A minibinder against a LuxR-type helix-turn-helix domain

The surface that this binder covers is made of an alanine-rich helix near the target's N-terminus and, farther along the chain, a short loop with the helices on either side of it. Small side chains and accessible backbone make up much of it. The target is an HTH luxR-type domain-containing protein from Eggerthellaceae, and the sequence may be just one domain of it. Every structure and every change in binding described here comes from computation, not experiment.

Target sequence: MCGGGFARNAVDEAAAAYGLTPRERDVLALLLQGRDGMAIHRLLGISYNTVKTHLKHIYGKCGVASRQQLVSLVHGDSGLLSA

Starting binder, 94 residues: EEEEEEEVNLDDPATGLRAFRNLLRNLVRIYRRIRRGPVSRTLLRIIMRAIRRSGEIGAKYGGNREFRRDIRRRRRIVRLIRRVLARKAREQRQ

Predicted starting complex, target first:
């Protein structure tokens, strides 16, 4: 299936490129929407400790140390974060 | 008073090695994907940043014997990825 998945899913392209699991992809998508770990915990119905574990794995897989670095890696330096 | 849940300490060698090996595994996966399919502008940015980031970690630990084999493998796979990207750029212009 070309086109549709490609057009919607920078998150899916990042997840495929960095080998993220489906749950890690879900966490990444919420992070890129601006959700914090507490919101992610509630929205996904998983413990806060599990969210923290997913974040550590995502950061390690992507070679970044922070949420800001992760956002820049996936979205690029658009200037929205430079205010 | 104990949680720094939003950061990963890449100055820790064990954490750095795990991240480097994950990035190396990802570079191999990228290589196999781009040989068979198209490379979008989004995917290209992700690839170039993955290459850059793996180089930064490799350079940070260049004197560390535990990283030596993985650094050599990273150099080889990056060269292969760059060759594929160059070929695809020529194909897209035609």
């Amino acid at each position: 299936m070309c086109g549709g998945g490609f057009a919607r899913n920078a998150v899916d392209e990042a997840a495929a490129a960095y080998g993220l699991t489906p749950r890690e992809r879900d966490v990444l998508a919420l992070l890129l929407q601006g959700r914090d770990g507490m919101a992610i915990h509630r929205l996904l119905g998983i413990s806060y400790n599990t969210v923290k574990t997913h974040l550590k794995h995502i950061y390690g897989k992507c070679g970044v140390a922070s949420r800001q670095q992760l956002v820049s890696l996936v979205h690029g330096d658009s200037g929205l974060l430079s205010a | 008073e104990e949680e720094e849940e939003e950061e990963v300490n890449l100055d820790d060698p064990a954490t750095g090695l795990r991240a480097f090996r994950n990035l190396l595994r990802n570079l191999v996966r990228i290589y196999r994907r781009i040989r068979r399919g198209p490379v979008s502008r989004t995917l290209l940015r992700i690839i170039m940043r993955a290459i850059r980031r793996s180089g930064e970690i490799g350079a940070k630990y260049g004197g560390n014997r535990e990283f030596r084999r993985d650094i050599r493998r990273r150099r080889r796979i990056v060269r292969l990825i760059r060759r594929v990207l160059a070929r695809k750029a020529r194909e897209q212009r035609q």

The binder's N-terminal loop runs past the target's Y59 and A65. Its first helix lies across the target's A17, Y18 and G60 to G63, and its second reaches from the target's A10 and E13 to L73 and G63. Mutations are always in the binder, and each candidate is compared with the incumbent, the best design so far.

R29I+T42H is predicted to be damaging, and the candidate cannot be placed on the target with confidence. Binder R29 only grazed the target's A16 and G19, while T42, in the second helix, rested on the target's A10. A histidine ring may be too bulky there, but either mutation could be responsible.

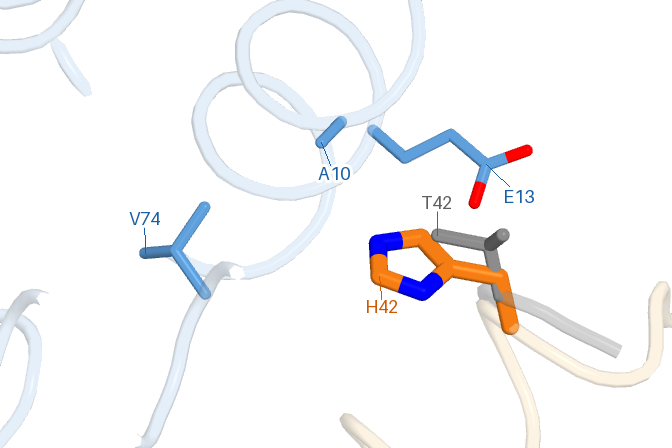
T42H beside the target's A10, E13 and V74, with the old side chain gray, the new one orange and target residues blue. Throughout, dashed lines are the polar contacts of just the one model drawn; the description keeps to bonds found in a majority of the models.

E2P is predicted to be tolerated. Neither residue keeps a steady contact with the target from this spot near the tip of the binder's loop. The candidate only ties, and ties are not carried forward.

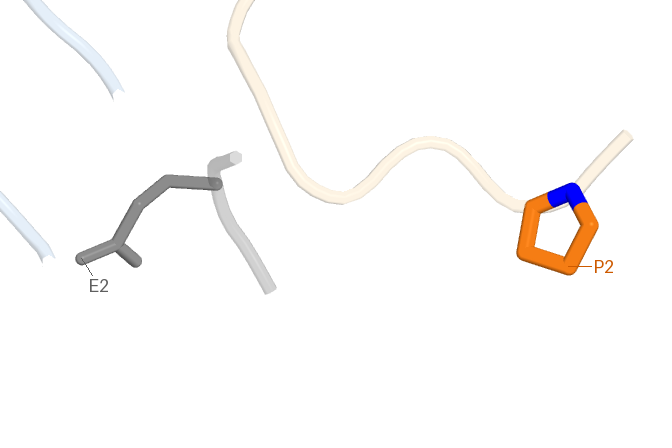
E2P, with the old binder laid onto the new pose and no target residue near enough to draw.

I30V+R45T is also predicted to be tolerated. In the first helix, valine is a carbon shorter than isoleucine but still packs against the target's A17. In the second, binder R45 merely brushed the target's G76, so threonine has little to lose.

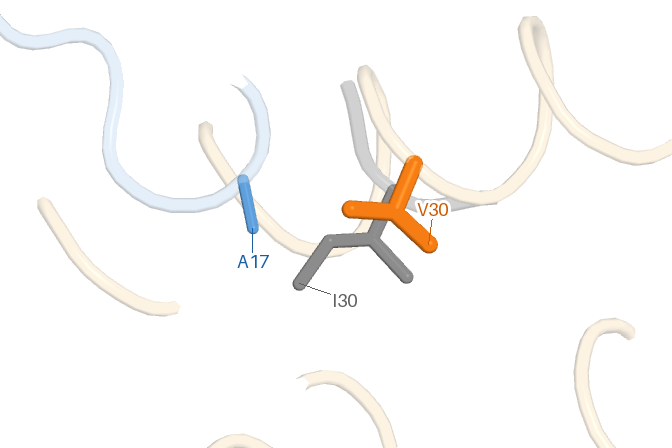
I30V next to the target's A17.

For N26F+R53A, the prediction is damaging, with no reliable placement of the binder. Binder N26 packed on the target's A17 and Y18 and hydrogen-bonded to the backbone of Y18 and K61, while binder R53 bonded to the backbone of the target's G63. Neither new side chain can form such bonds, a plausible cause that cannot be assigned to one site.

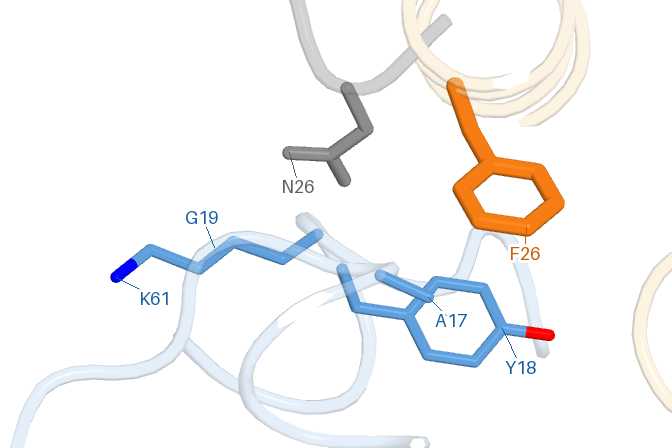
N26F among the target's A17, Y18, G19 and K61.

R29M+R49Y is predicted to be tolerated. Methionine stays at the fringe of the interface, as arginine did. In the second helix, R49 bonded to the backbone of the target's S72 and lay on L73 and G76. Tyrosine keeps the L73 contact but turns toward the target's G63 and V64, bonding to the G63 backbone. One long side chain with a polar tip seems able to replace another here.

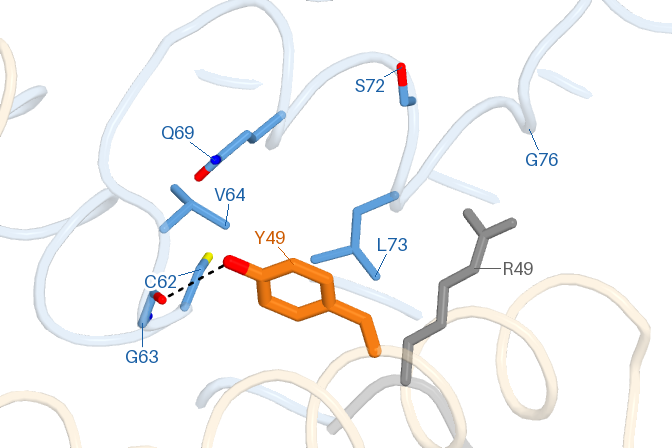
R49Y with the target's C62 to V64, Q69, S72, L73 and G76.

L23A is predicted to be tolerated as well. This first-helix leucine packed on the target's Y18, C62 and G63, and alanine holds on to none of them. New contacts from binder N22 and R29 may compensate. A residue can look central in a structure without being essential.

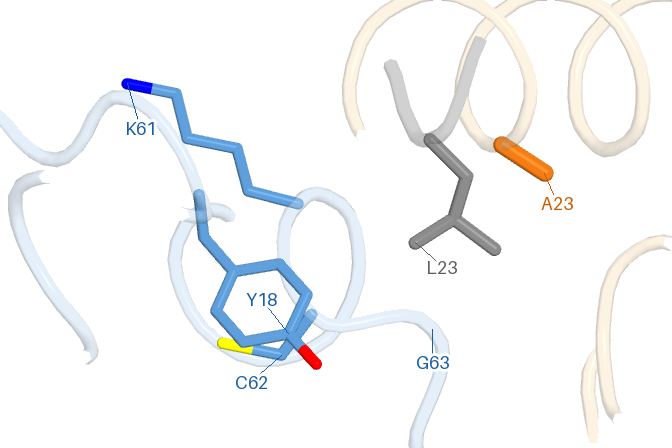
L23A facing the target's Y18, K61, C62 and G63.

S40R+L43Y is predicted to be damaging, and leaves the binder's position uncertain. Binder S40, in the loop before the second helix, hydrogen-bonded to the target's E13, as did the backbone of binder L43. Arginine might seem a natural partner for glutamate, but the larger side chains may crowd this corner. The starting design remains the incumbent.

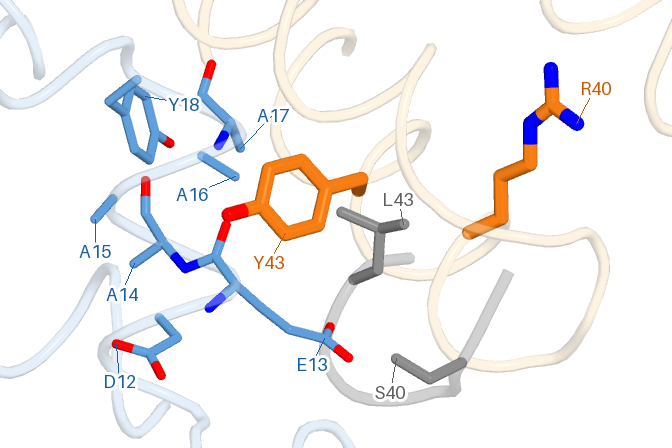
L43Y and S40R by the target's D12 to Y18, with the variant laid onto the earlier design's pose.

I57L is predicted to be strongly advantageous and becomes the incumbent. Isoleucine, in the second helix, hardly reached the target's G63, whereas leucine packs against it. Glycine has no side chain, so a nonpolar group can lie directly on its backbone. Leucine branches farther out than isoleucine and favors helices more, which may improve the fit. Binder N22 also gains packing and a hydrogen bond at the target's G60.

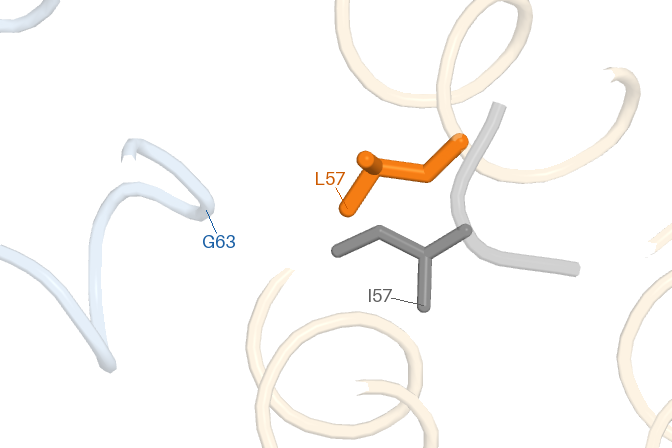
I57L beside the target's G63.

On this new background, L43A+R49E is predicted to be damaging. Alanine still touches the target's E13, as leucine did. Glutamate keeps the arginine's contact with the target's L73 but loses G76. Its shorter reach or reversed charge may suit this edge poorly, though the smaller residue at binder position 43 could also contribute.

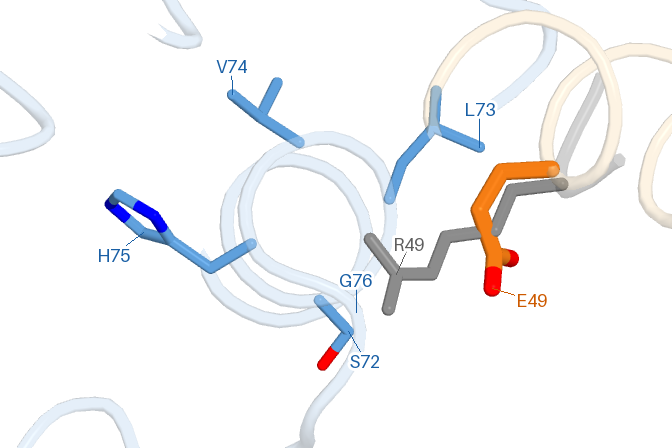
R49E along the target's S72 to G76.

V8L is predicted to be advantageous and joins I57L in the incumbent. This loop residue already packed on the target's Y59 and made a backbone-to-backbone hydrogen bond with A65. Leucine keeps both and extends to the target's K56. The longer side chain probably covers more of the nonpolar surface offered by the tyrosine ring and the lysine's stem.

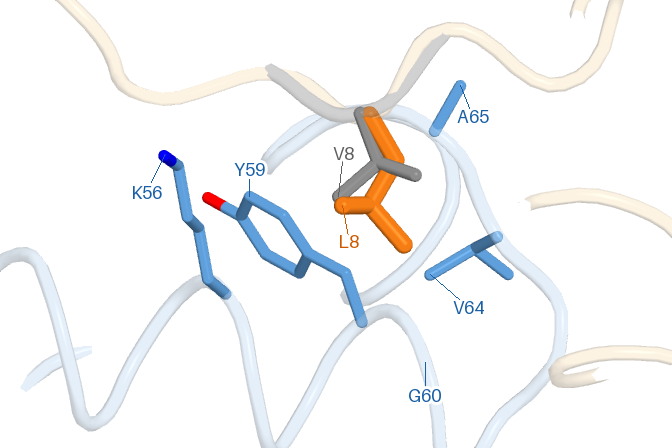
V8L with the target's K56, Y59, G60, V64 and A65.

E7S+N26W is predicted to be severely damaging, and no dependable complex emerges. Binder E7 only skimmed the target's Y59, A65 and S66, whereas N26 sat against A17 and Y18 and bonded to the K61 backbone. As with phenylalanine earlier, a large ring at binder position 26 may not fit, although neither was tried alone.

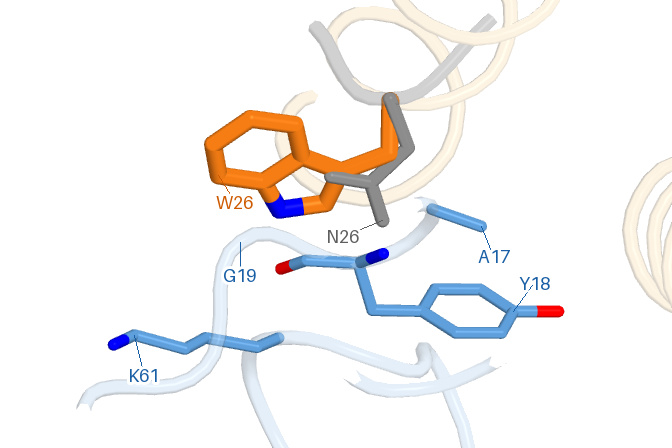
N26W among the target's A17, Y18, G19 and K61.

E5Q is predicted to be tolerated. The loop glutamate made only glancing contact with the target's R67, and glutamine makes no lasting contact. Opposite charges that seldom meet apparently add little, and the incumbent stays.

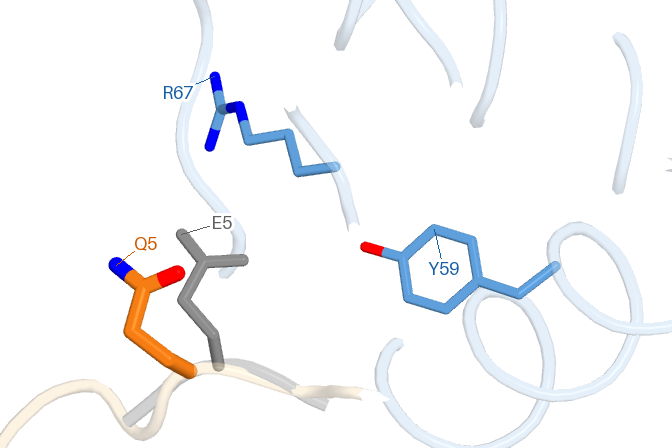
E5Q near the target's Y59 and R67.

I46Q is predicted to be severely damaging. Isoleucine, in the second helix, packed on the target's E13 and A14. Glutamine keeps those contacts and even adds a hydrogen bond to the backbone of the target's V74, but binder N22, N26 and R29 each lose a contact. Burying an amide in place of a hydrocarbon probably costs more than the new bond repays.

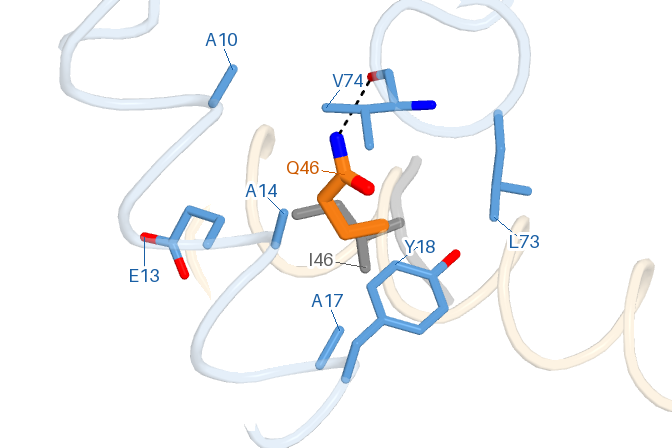
I46Q with the target's A10, E13, A14, A17, Y18, L73 and V74.

With L10Q+R53L, the prediction is damaging. Binder L10 lay on the target's V64 and A65. In the incumbent, R53 hydrogen-bonds to the target's G63 backbone and to Q69, and packs on L73. Neither replacement stays in contact, the binder shifts, and its L8 leaves the target's K56 and Y59. This pair alone cannot show which loss matters.

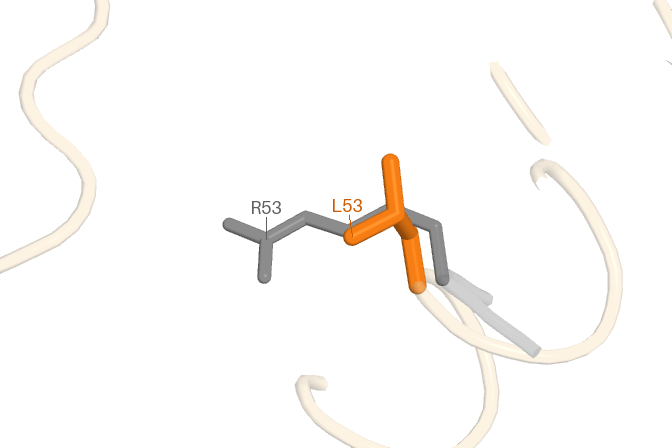
R53L, with the old binder laid onto the new pose and no target residue within drawing range.

E3S+R53S is predicted to be severely damaging. Changing binder E3 relieves a like-charge encounter with the target's D36, but also gives up packing there and a bond to the target's G37 backbone. Serine at binder position 53 scarcely reaches the target's G63, and binder L57 loses its packing on that glycine. The missing arginine is the likelier cause, though it is not isolated here.

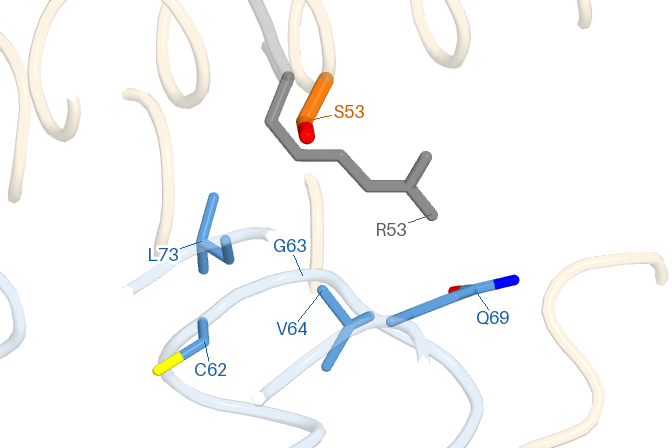
R53S facing the target's C62 to V64, Q69 and L73.

R53L by itself is predicted to be severely damaging. The contacts with the target's G63, Q69 and L73 vanish, and again the binder shifts and its L8 comes away. Losing the arginine is therefore enough to do harm. Its long stem can pack while its tip donates hydrogen bonds, a combination leucine cannot offer. The contacts do not explain why the pair with L10Q fared less badly.

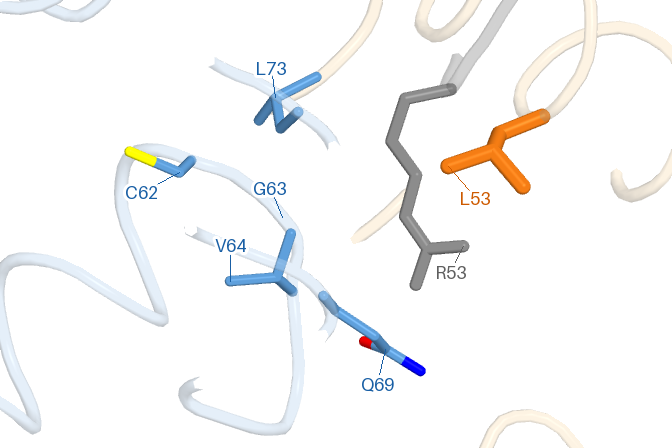
R53L opposite the target's C62 to V64, Q69 and L73.

R53N+L57Q is likewise predicted to be severely damaging. Asparagine can donate hydrogen bonds but seems too short, only brushing the target's C62, G63, V64 and L73. Glutamine loses the leucine's packing on the target's G63. Both mutations loosen the hold on the same loop, and their shares cannot be separated.

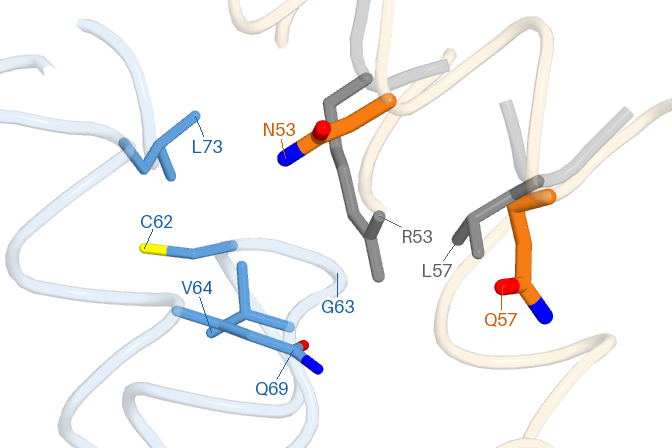
R53N and L57Q with the target's C62 to V64, Q69 and L73.

For L8A, too, the prediction is severely damaging. Alanine loses the packing on the target's K56 and Y59, and even the backbone bond to A65. Binder L10, N22 and L57 also lose contacts. The order of leucine over valine, with alanine far behind leucine, suggests that nonpolar bulk here anchors the loop and holds its backbone in place.

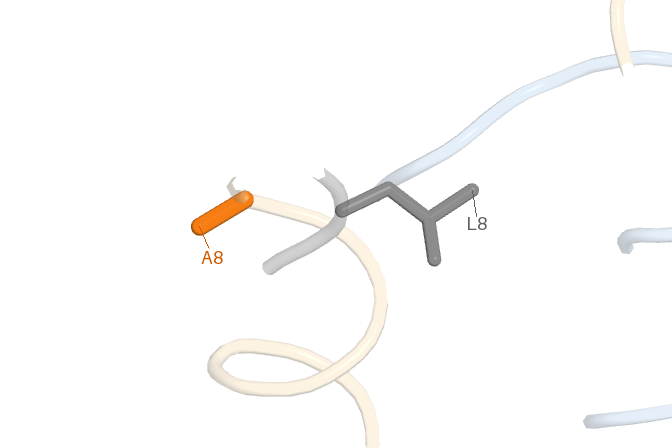
L8A, with the old binder laid onto the new pose and no target residue close enough to show.

N26S+G37E is predicted to be advantageous and becomes the incumbent. Serine stays against the target's Y18 and bonds to the backbone of A17, where asparagine bonded to that of K61. Binder L23 regains its packing on the target's Y18, though L8 loses K56. Binder position 37, in a loop, has no steady target contact before or after. A smaller polar residue may let the first helix settle better, but glutamate could help by stiffening the loop, so the credit belongs to the pair.

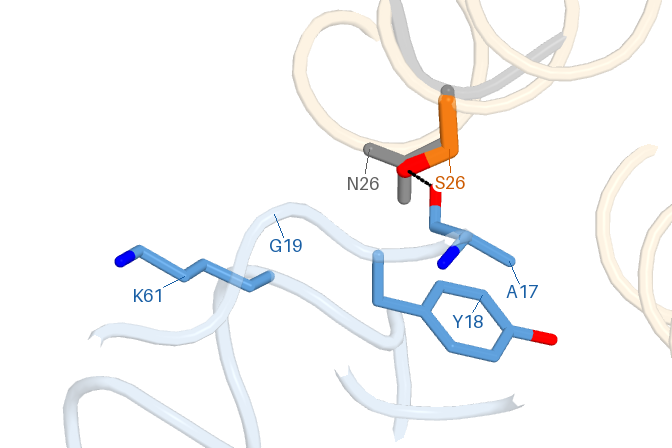
N26S among the target's A17, Y18, G19 and K61.

The best design overall carries V8L+N26S+G37E+I57L. It is predicted to bind far better than the start, and its interface is modelled with confidence.

Final binder: EEEEEEELNLDDPATGLRAFRNLLRSLVRIYRRIRREPVSRTLLRIIMRAIRRSGELGAKYGGNREFRRDIRRRRRIVRLIRRVLARKAREQRQ

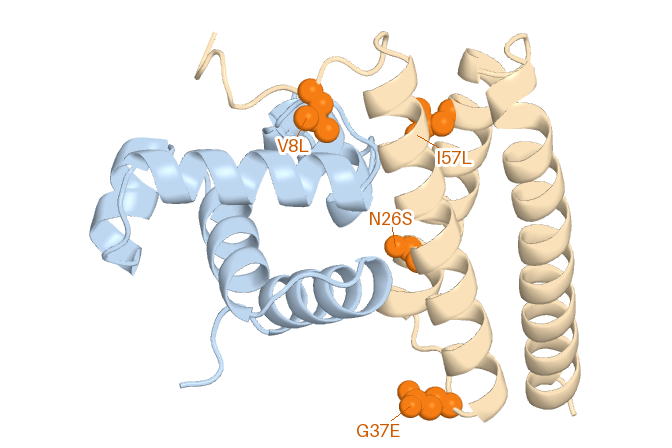
The whole final complex, with the target pale blue, the binder pale orange and side chains that differ from the start as orange spheres.

The predictions favor a binder that covers this target's small residues with nonpolar side chains and hydrogen-bonds to its accessible backbone. They favor leucine at binder position 8 on the target's Y59, leucine at 57 on the target's G63, and isoleucine at 46 against the target's E13 and A14. Binder position 53 does best with arginine, which links the target's G63, Q69 and L73. With less certainty, since they were changed only in pairs, binder position 26 suits a small polar residue beside the target's A17 and Y18, and 49 a long one such as arginine or tyrosine.

Binder positions 2, 5, 23, 30 and 45 accept the replacements tried. The predictions argue against replacing R53, cutting L8 back to alanine or putting glutamine at 46, and more tentatively against aromatic rings at 26, glutamate at 49 and added bulk at 40, 42 and 43.